Mutation review of a minibinder against YsnE

The target is the putative N-acetyltransferase YsnE.

Target sequence: MKIQEEDPGTDDVHALLLEHLADMHSHSPPESTHALDMVALRNPDITFWSVRDEGVLQGCGALKQLDAESAEIKSMKTAPAHLRKGVAQLLLSHMLEVAKTRGLKYLLLETGTPEAFTPARQLYARHGFVECEPFADYKLDPYSVFMRCDVAAV

Starting binder: QEVMTEEEFLELFEKELVKDYLKFKKKIKRSAKKNGLSPSETEKRLLKLSRYAVDFLFDLQDLYNKNNGEITKDLIESEFKEFDEFLEKMQ

Here is the predicted structure of the unmutated complex.
Amino acid sequence: MKIQEEDPGTDDVHALLLEHLADMHSHSPPESTHALDMVALRNPDITFWSVRDEGVLQGCGALKQLDAESAEIKSMKTAPAHLRKGVAQLLLSHMLEVAKTRGLKYLLLETGTPEAFTPARQLYARHGFVECEPFADYKLDPYSVFMRCDVAAV
Amino acid sequence: QEVMTEEEFLELFEKELVKDYLKFKKKIKRSAKKNGLSPSETEKRLLKLSRYAVDFLFDLQDLYNKNNGEITKDLIESEFKEFDEFLEKMQ
Repeated sequence: MKIQEEDPGTDDVHALLLEHLADMHSHSPPESTHALDMVALRNPDITFWSVRDEGVLQGCGALKQLDAESAEIKSMKTAPAHLRKGVAQLLLSHMLEVAKTRGLKYLLLETGTPEAFTPARQLYARHGFVECEPFADYKLDPYSVFMRCDVAAV
Repeated sequence: QEVMTEEEFLELFEKELVKDYLKFKKKIKRSAKKNGLSPSETEKRLLKLSRYAVDFLFDLQDLYNKNNGEITKDLIESEFKEFDEFLEKMQ
């Protein structure tokens, strides 16, 4: 499997992100909206990576710069046919290395409280993420968990 | 017509976009099976649908921003009607 920075404008990445949007919509309350995350990928403060195996898209993830010391992990998605191949772990480890190279102090993320998100929360916990207060423009939400990693500690 | 709140806009927008995407994805799969299309040709059609849906998403966001968030439910429904007609022509 090969990770690379790329433009999220390719047709297969669009398809993956739309499938993710549809999946989140079916498992989230109506007031939880995810369409703006796709629009945000047009933002120059976003770095986007794909994971490909012989050109076949396996998953993707993005890092949004929040300020001089911190960034948010966004749009972590593994294609359903490629689950349990370590795609999410590869992306997360890579983003931690990028955070170190950029001299960031913190990585942050928002994930879900429902049981469906337990594997994601466990993955993040294994990489040094701990629960934290909402960051940026986020508010407390019973369906959201906010997590932070001290980059120097990992 | 009453202007929607930002929350009402986002909820309606996401709901209708997902609905249209899944509807036309199913139509493409049925047509591909009926017409004996190869898996490769079927995938090309599904990828075009994804491009059209994302392009519409961006167009609708740009419309919302251009109008300073003063968007009515009727306007959004009209945009989705036009999008549906476009997708039907592309079948």

All structures and binding effects described here come from computer modelling, not from measurement.

Trial 1. The binder takes V18I, R51N and V54S. In helix 1, V18 rests against target L21, A22 and H25; in helix 2, R51 forms a salt bridge with target D11, and V54 contacts target H14 and L18. Predicted affinity decreases sharply, and the starting design stays the parent. The model cannot place the variant reliably. Losing a charge pair and a nonpolar contact together is a plausible cause, though the three effects cannot be separated.

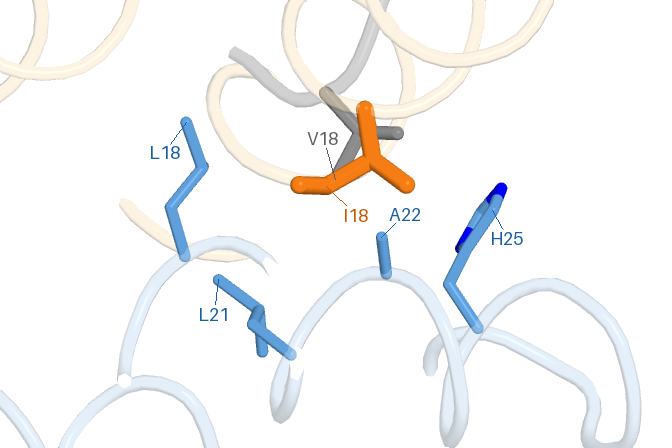
V18I beside target L18, L21, A22 and H25, with the old side chain gray, the new one orange and target residues blue. Each close-up shows one of several predicted models, with close polar atoms joined by dashes; the text counts only contacts that most of the models share.

Trial 2. E14Y and Q61V alter one position in each helix. Binder E14 lies against target L21 and T33 and hydrogen-bonds to H25, while binder Q61 touches target V39. The pair is expected to reduce affinity and is dropped. No dependable binding mode emerges; the bulky, neutral tyrosine may be unable to replace the carboxylate at H25.

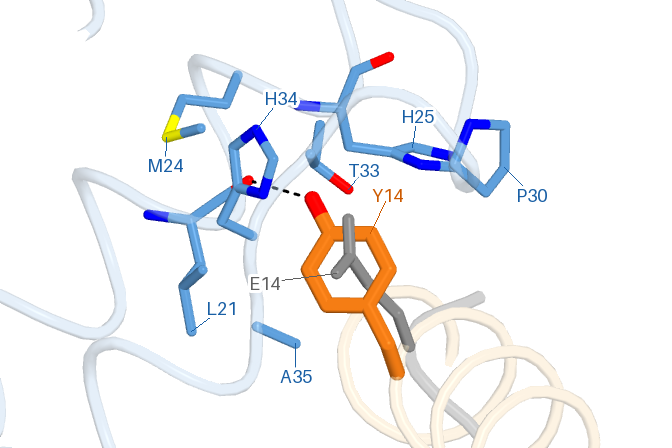
E14Y with target L21, M24, H25, P30, T33, H34 and A35.

Trial 3. E11M is paired with F58I. Binder E11 meets the target loop at P30 and E31, bringing two negative charges close, and binder F58 covers target V39 and R42. Predicted affinity increases, so this variant becomes the parent. M11 keeps both loop contacts and adds T33, while I58 retains only R42. Relief of charge repulsion is a likely contributor, but neither mutation is tested alone.

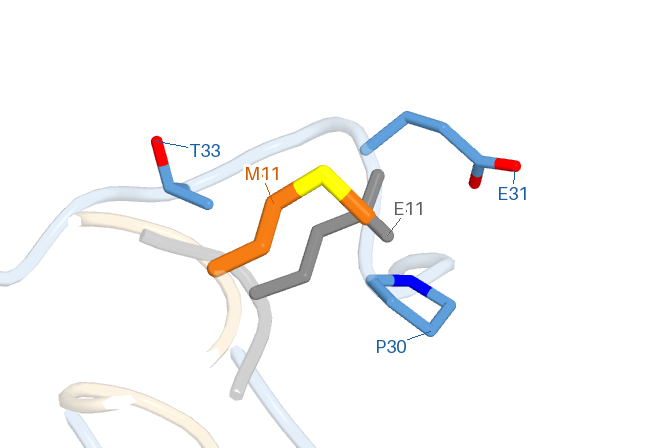
E11M with target P30, E31 and T33.

Trial 4. E14L, V18A and K25L all fall in helix 1. In this parent, E14 hydrogen-bonds to target H25 and the backbone of H34 and A35, V18 contacts target L21, A22 and H25, and K25 pairs with target E19. The set is predicted to destabilize the complex severely and is discarded. The binder's placement becomes uncertain, perhaps because hydrogen bonds, packing and a salt bridge are all stripped from one helix.

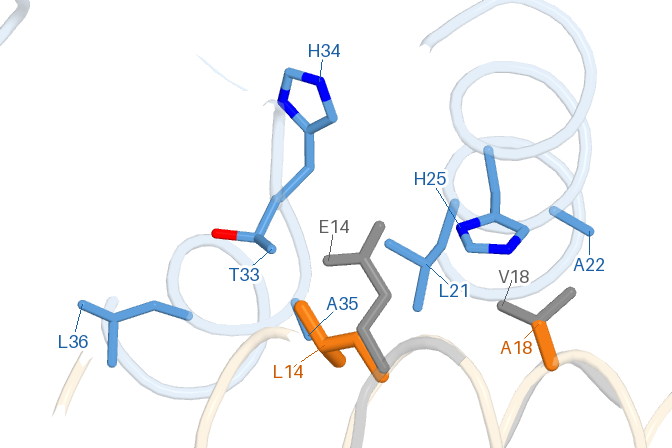
E14L and V18A, overlaid on the parent's pose, with target L21, A22, H25, T33, H34, A35 and L36.

Trial 5. L47M replaces a helix 2 leucine that leans on target D11. Predicted affinity decreases, and leucine stays. The methionine touches both D11 and D12, so the contacts do not explain the decline.

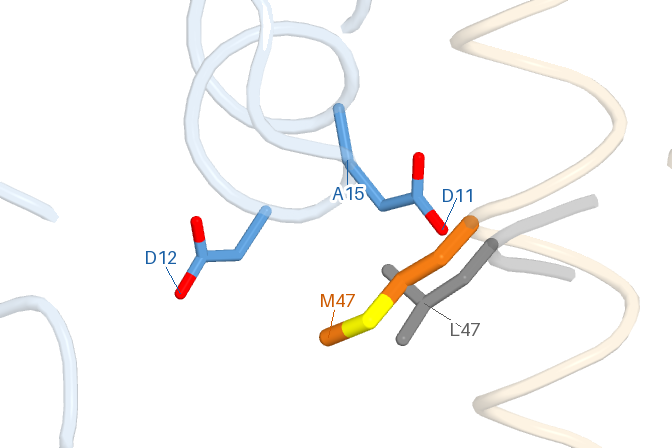
L47M with target D11, D12 and A15.

Trial 6. V54M lengthens the helix 2 side chain that meets target H14 and L18. It is expected to enhance affinity and is carried forward in the new parent. M54 keeps both contacts and also reaches target M38. A longer, flexible nonpolar chain probably fills space that valine leaves open.

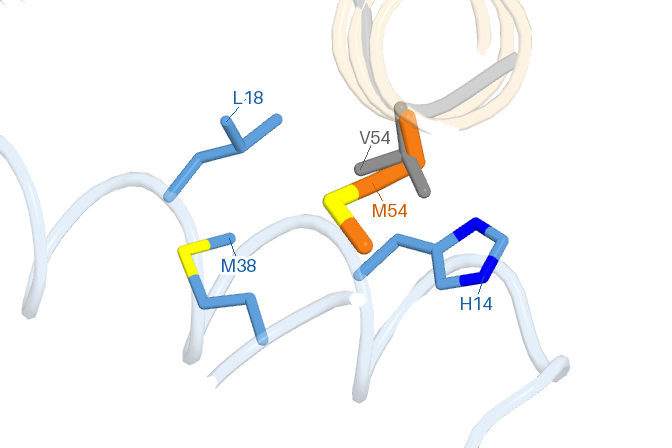
V54M with target H14, L18 and M38.

Trial 7. E14M comes with L57V and I58L. Binder E14 bonds to target H25 and the loop backbone, while in helix 2, L57 touches target V39 and I58 touches target R42. Predicted affinity falls steeply, leaving the parent unchanged. The model finds no convincing arrangement. Methionine approximates glutamate's length but lacks its hydrogen-bonding oxygens, which may matter, although the helix 2 changes could contribute.

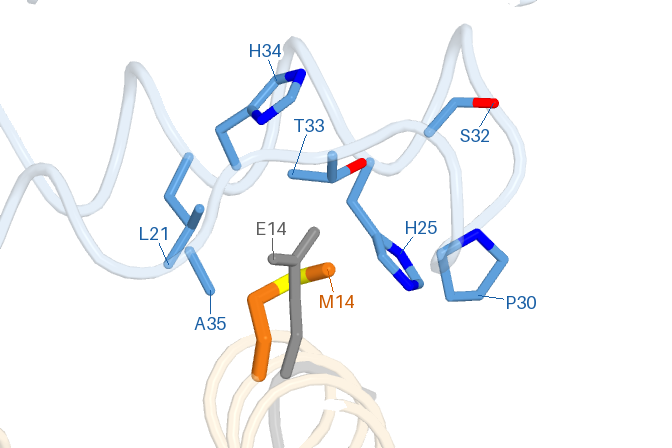
E14M with target L21, H25, P30, S32, T33, H34 and A35.

Trial 8. E14T alone replaces the glutamate that contacts target L21, H25 and T33 and bonds to H25 and the backbone of H34 and A35. A large loss of affinity is predicted, and E14 is retained. T14 keeps only a contact and a backbone hydrogen bond with A35. Elsewhere, binder L10 loses target T33 and binder I58 loses target R42. Threonine appears too short to link the target's helix and loop.

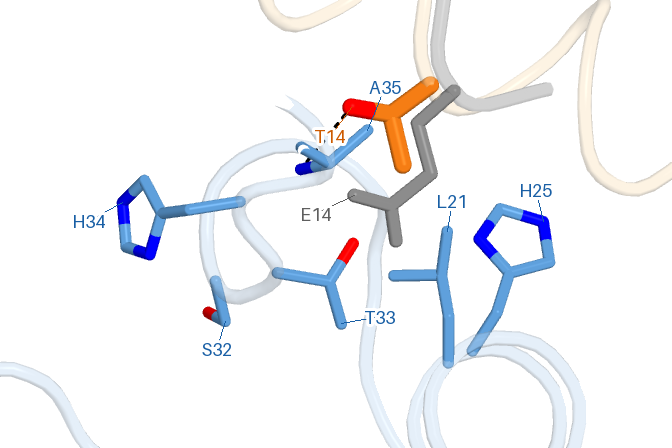
E14T with target L21, H25, S32, T33, H34 and A35.

Trial 9. A53V enlarges a helix 2 alanine that touches target L18. Predicted affinity is essentially unchanged, and the parent keeps alanine. V53 also contacts just L18, suggesting that the extra methyl groups fit but add little.

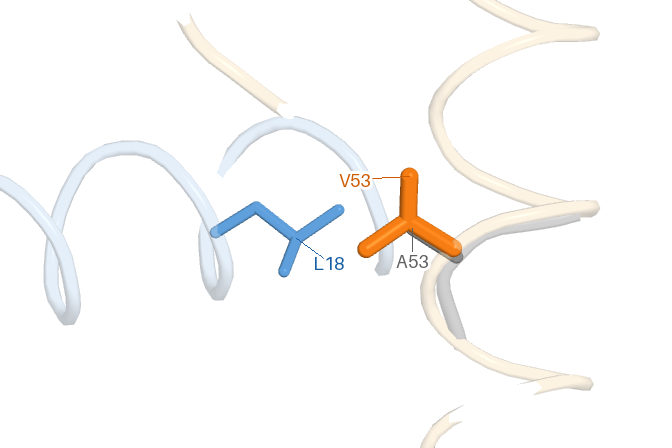
A53V with target L18.

Trial 10. M11K, S50Y and M54N are made together. Binder M11 lies on target P30, E31 and T33, S50 on target H14 and A15, and M54 on target H14, L18 and M38. The combination is expected to reduce affinity greatly and is set aside. No reliable complex is modelled. Tyrosine may crowd the target helix and asparagine may give up nonpolar packing, outweighing any attraction between the lysine and E31.

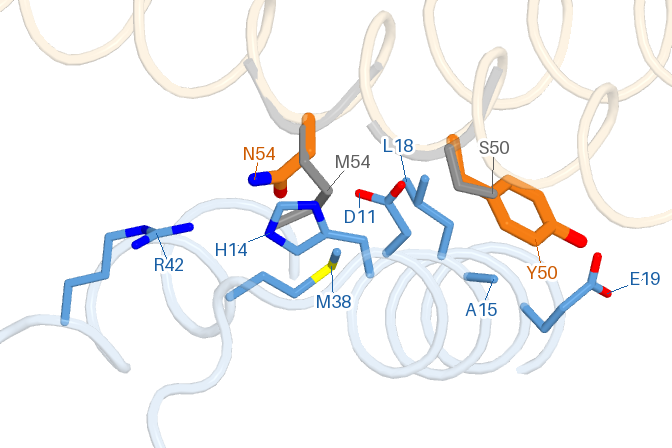
S50Y and M54N, overlaid on the parent's pose, with target D11, H14, A15, L18, E19, M38 and R42.

Trial 11. Y21H accompanies I58L. In helix 1, Y21 contacts target L18 and E19 and hydrogen-bonds to E19; binder I58 touches target R42. Predicted affinity decreases substantially, so neither is kept. H21 holds only L18, L58 contacts V39 instead of R42, and binder R51 loses target D11. Histidine's shorter reach probably costs the E19 bond, though I58L may share responsibility.

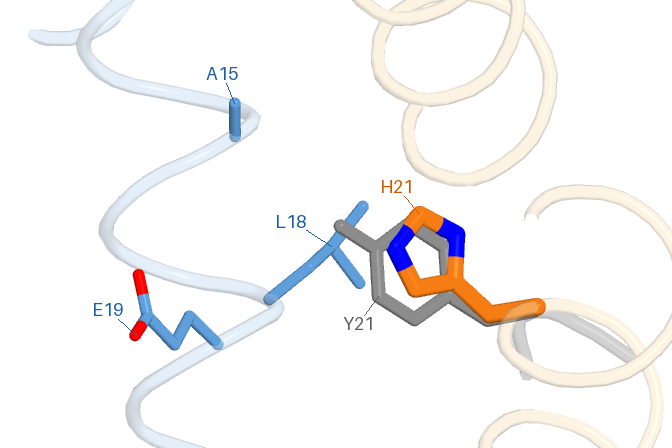
Y21H with target A15, L18 and E19.

Trial 12. E14I puts a branched nonpolar residue in place of the glutamate bonded to target H25, H34 and A35. This is predicted to destabilize the complex strongly, and the parent stands. I14 touches only A35 and makes no hydrogen bonds. As with threonine, binder L10 and I58 lose target T33 and R42, suggesting that E14 helps seat the whole binder.

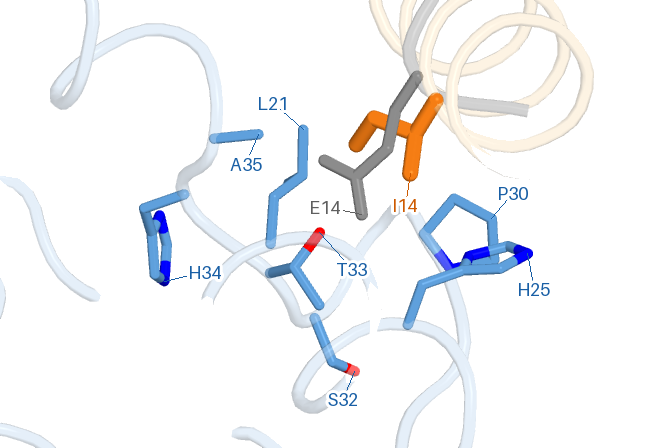
E14I with target L21, H25, P30, S32, T33, H34 and A35.

Trial 13. E14D, Y21F and L57F are combined. Binder E14 bonds to target H25 and the loop, Y21 bonds to target E19, and L57 rests on target V39. Predicted affinity drops far below that of the parent, which is retained. The binding mode is unresolved. Aspartate keeps the charge with less reach, and phenylalanine lacks the hydroxyl of Y21; either could hurt, as could extra bulk at 57.

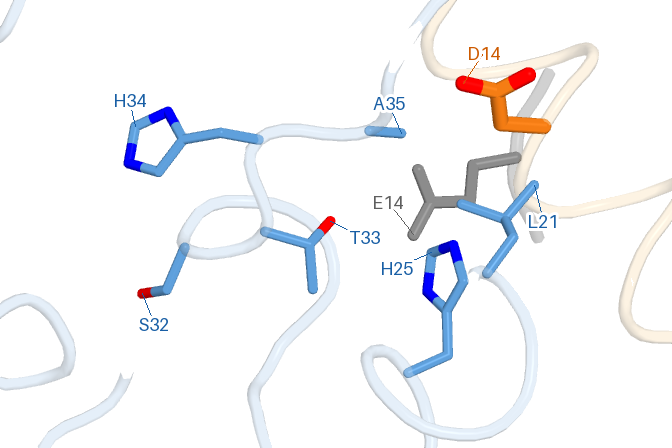
E14D with target L21, H25, S32, T33, H34 and A35.

Trial 14. F13P is joined by Q61F. In helix 1, F13 only grazes target A35, and in helix 2, Q61 contacts target L36 and V39. The pair is expected to reduce affinity markedly and is not adopted. P13 settles against A35 and F61 adds A35 to its contacts, but binder E14 loses target T33 and its bond to H25, and binder L10 shifts from target T33 to S32. Proline may distort helix 1 beside E14, though Q61F is not tested separately.

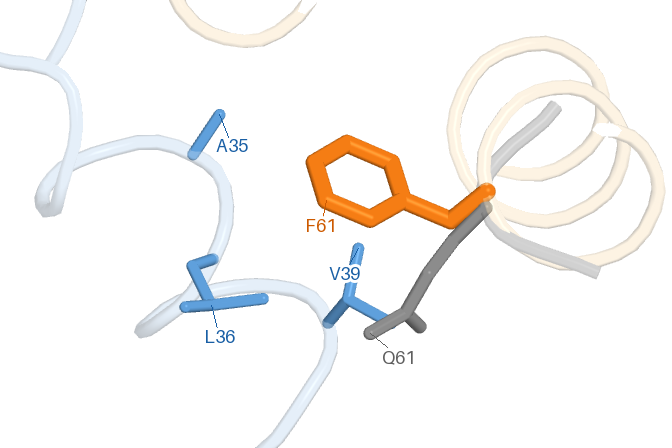
Q61F with target A35, L36 and V39.

Trial 15. E14I is tried with L57M and I58Q. The original side chains provide the bonds to target H25 and the loop, the V39 contact and the R42 contact, respectively. Predicted affinity decreases sharply, and the variant is dropped. Its position on the target is uncertain. E14I alone already causes a large predicted loss, so little can be learned about the other two.

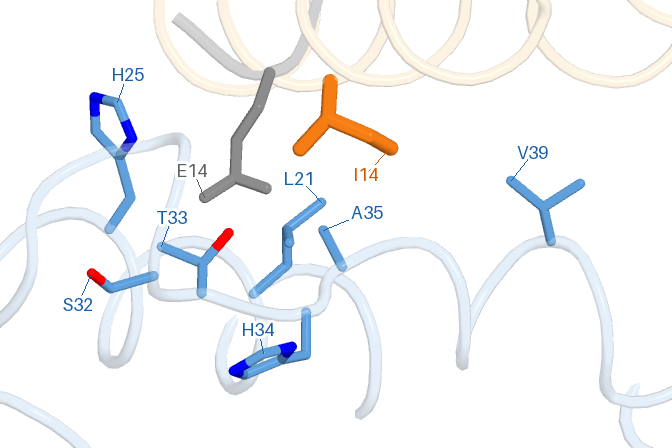
E14I with target L21, H25, S32, T33, H34, A35 and V39.

Trial 16. L47I and I58Y change helix 2, where L47 touches target D11 and D12 and I58 touches target R42. Predicted affinity holds about level, so the parent remains. I47 keeps only D11, while Y58 hydrogen-bonds to target H14 and contacts H14, V39 and R42. Binder M54 trades target M38 for L17, and binder S50 and R51 lose target H14 and D11. Gains and losses plausibly cancel.

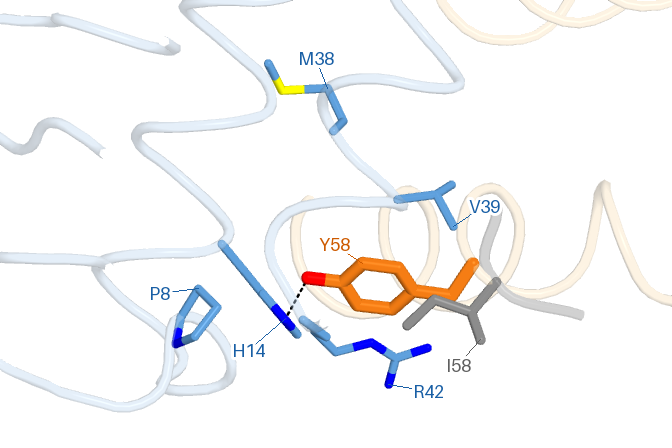
I58Y with target P8, H14, M38, V39 and R42.

Trial 17. V18S makes a small polar residue of the helix 1 valine that meets target L21, A22 and H25. It is predicted to destabilize the complex greatly, and valine stays. S18 touches only H25, and binder I58 loses target R42. Binder L22 and K25 gain packing with target A22 and E19, but apparently cannot make up for the missing nonpolar cover at position 18.

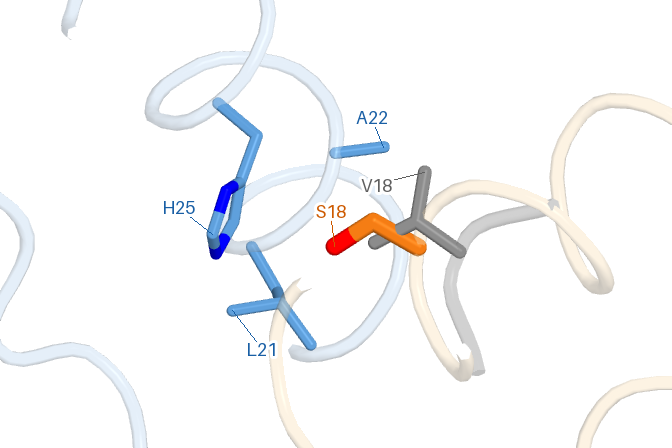
V18S with target L21, A22 and H25.

Trial 18. F9Y, S50A and Q61H are introduced. Binder F9 has no consistent target contact, S50 lies against target H14 and A15, and Q61 touches target L36 and V39. Predicted affinity increases, and all three are kept. Y9 still makes no lasting contact, A50 keeps the same partners, H61 retains only L36, and binder L22 gains target A22. Alanine may stabilize helix 2 and suit the close fit against A15, but the contacts do not single out a cause.

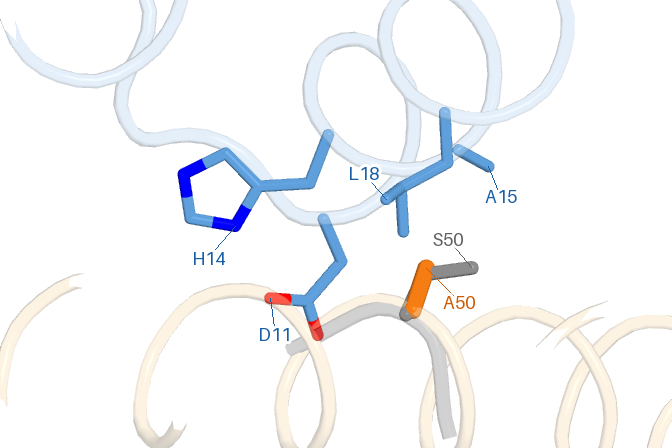
S50A with target D11, H14, A15 and L18.

The best design overall comes from trial 18 and carries F9Y, E11M, S50A, V54M, F58I and Q61H. Its predicted affinity is far higher than that of the starting binder, and its interface is modelled with confidence.

Final binder: QEVMTEEEYLMLFEKELVKDYLKFKKKIKRSAKKNGLSPSETEKRLLKLARYAMDFLIDLHDLYNKNNGEITKDLIESEFKEFDEFLEKMQ

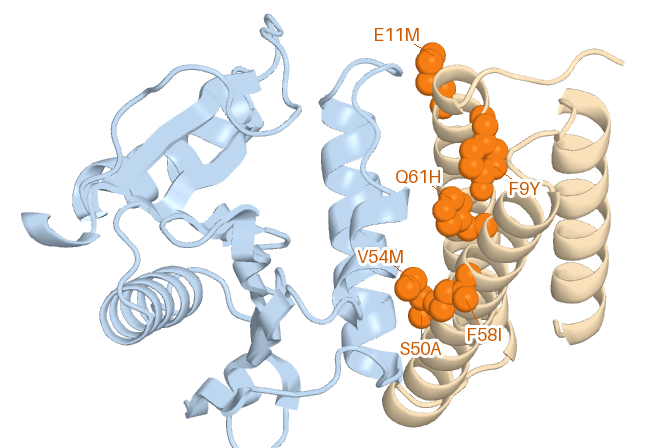
The final complex, with the target pale blue, the binder pale orange and side chains that differ from the start as orange spheres.

The predictions favor a two-helix binding face with glutamate at binder position 14, long enough to hydrogen-bond to both target H25 and the backbone of H34 and A35. Every variant replacing it has lower predicted affinity, and E14T and E14I each suffice for a large drop. Nonpolar packing matters alongside it: valine at 18 against target L21 and A22, and methionine at 54 reaching across target H14, L18 and M38.

With less direct support, the predictions favor methionine at binder position 11 near target E31, tyrosine at 21 bonded to target E19, and alanine at 50 against target A15. Leucine at 47 is preferred to methionine. Binder L10, K25, R51 and L57 complete the interface but are never varied alone, while positions 53 and 58 appear more tolerant. On this modelled evidence, avoid shortening or neutralizing E14, putting serine at 18, or placing proline in helix 1, and do not assume that an added contact means higher predicted affinity.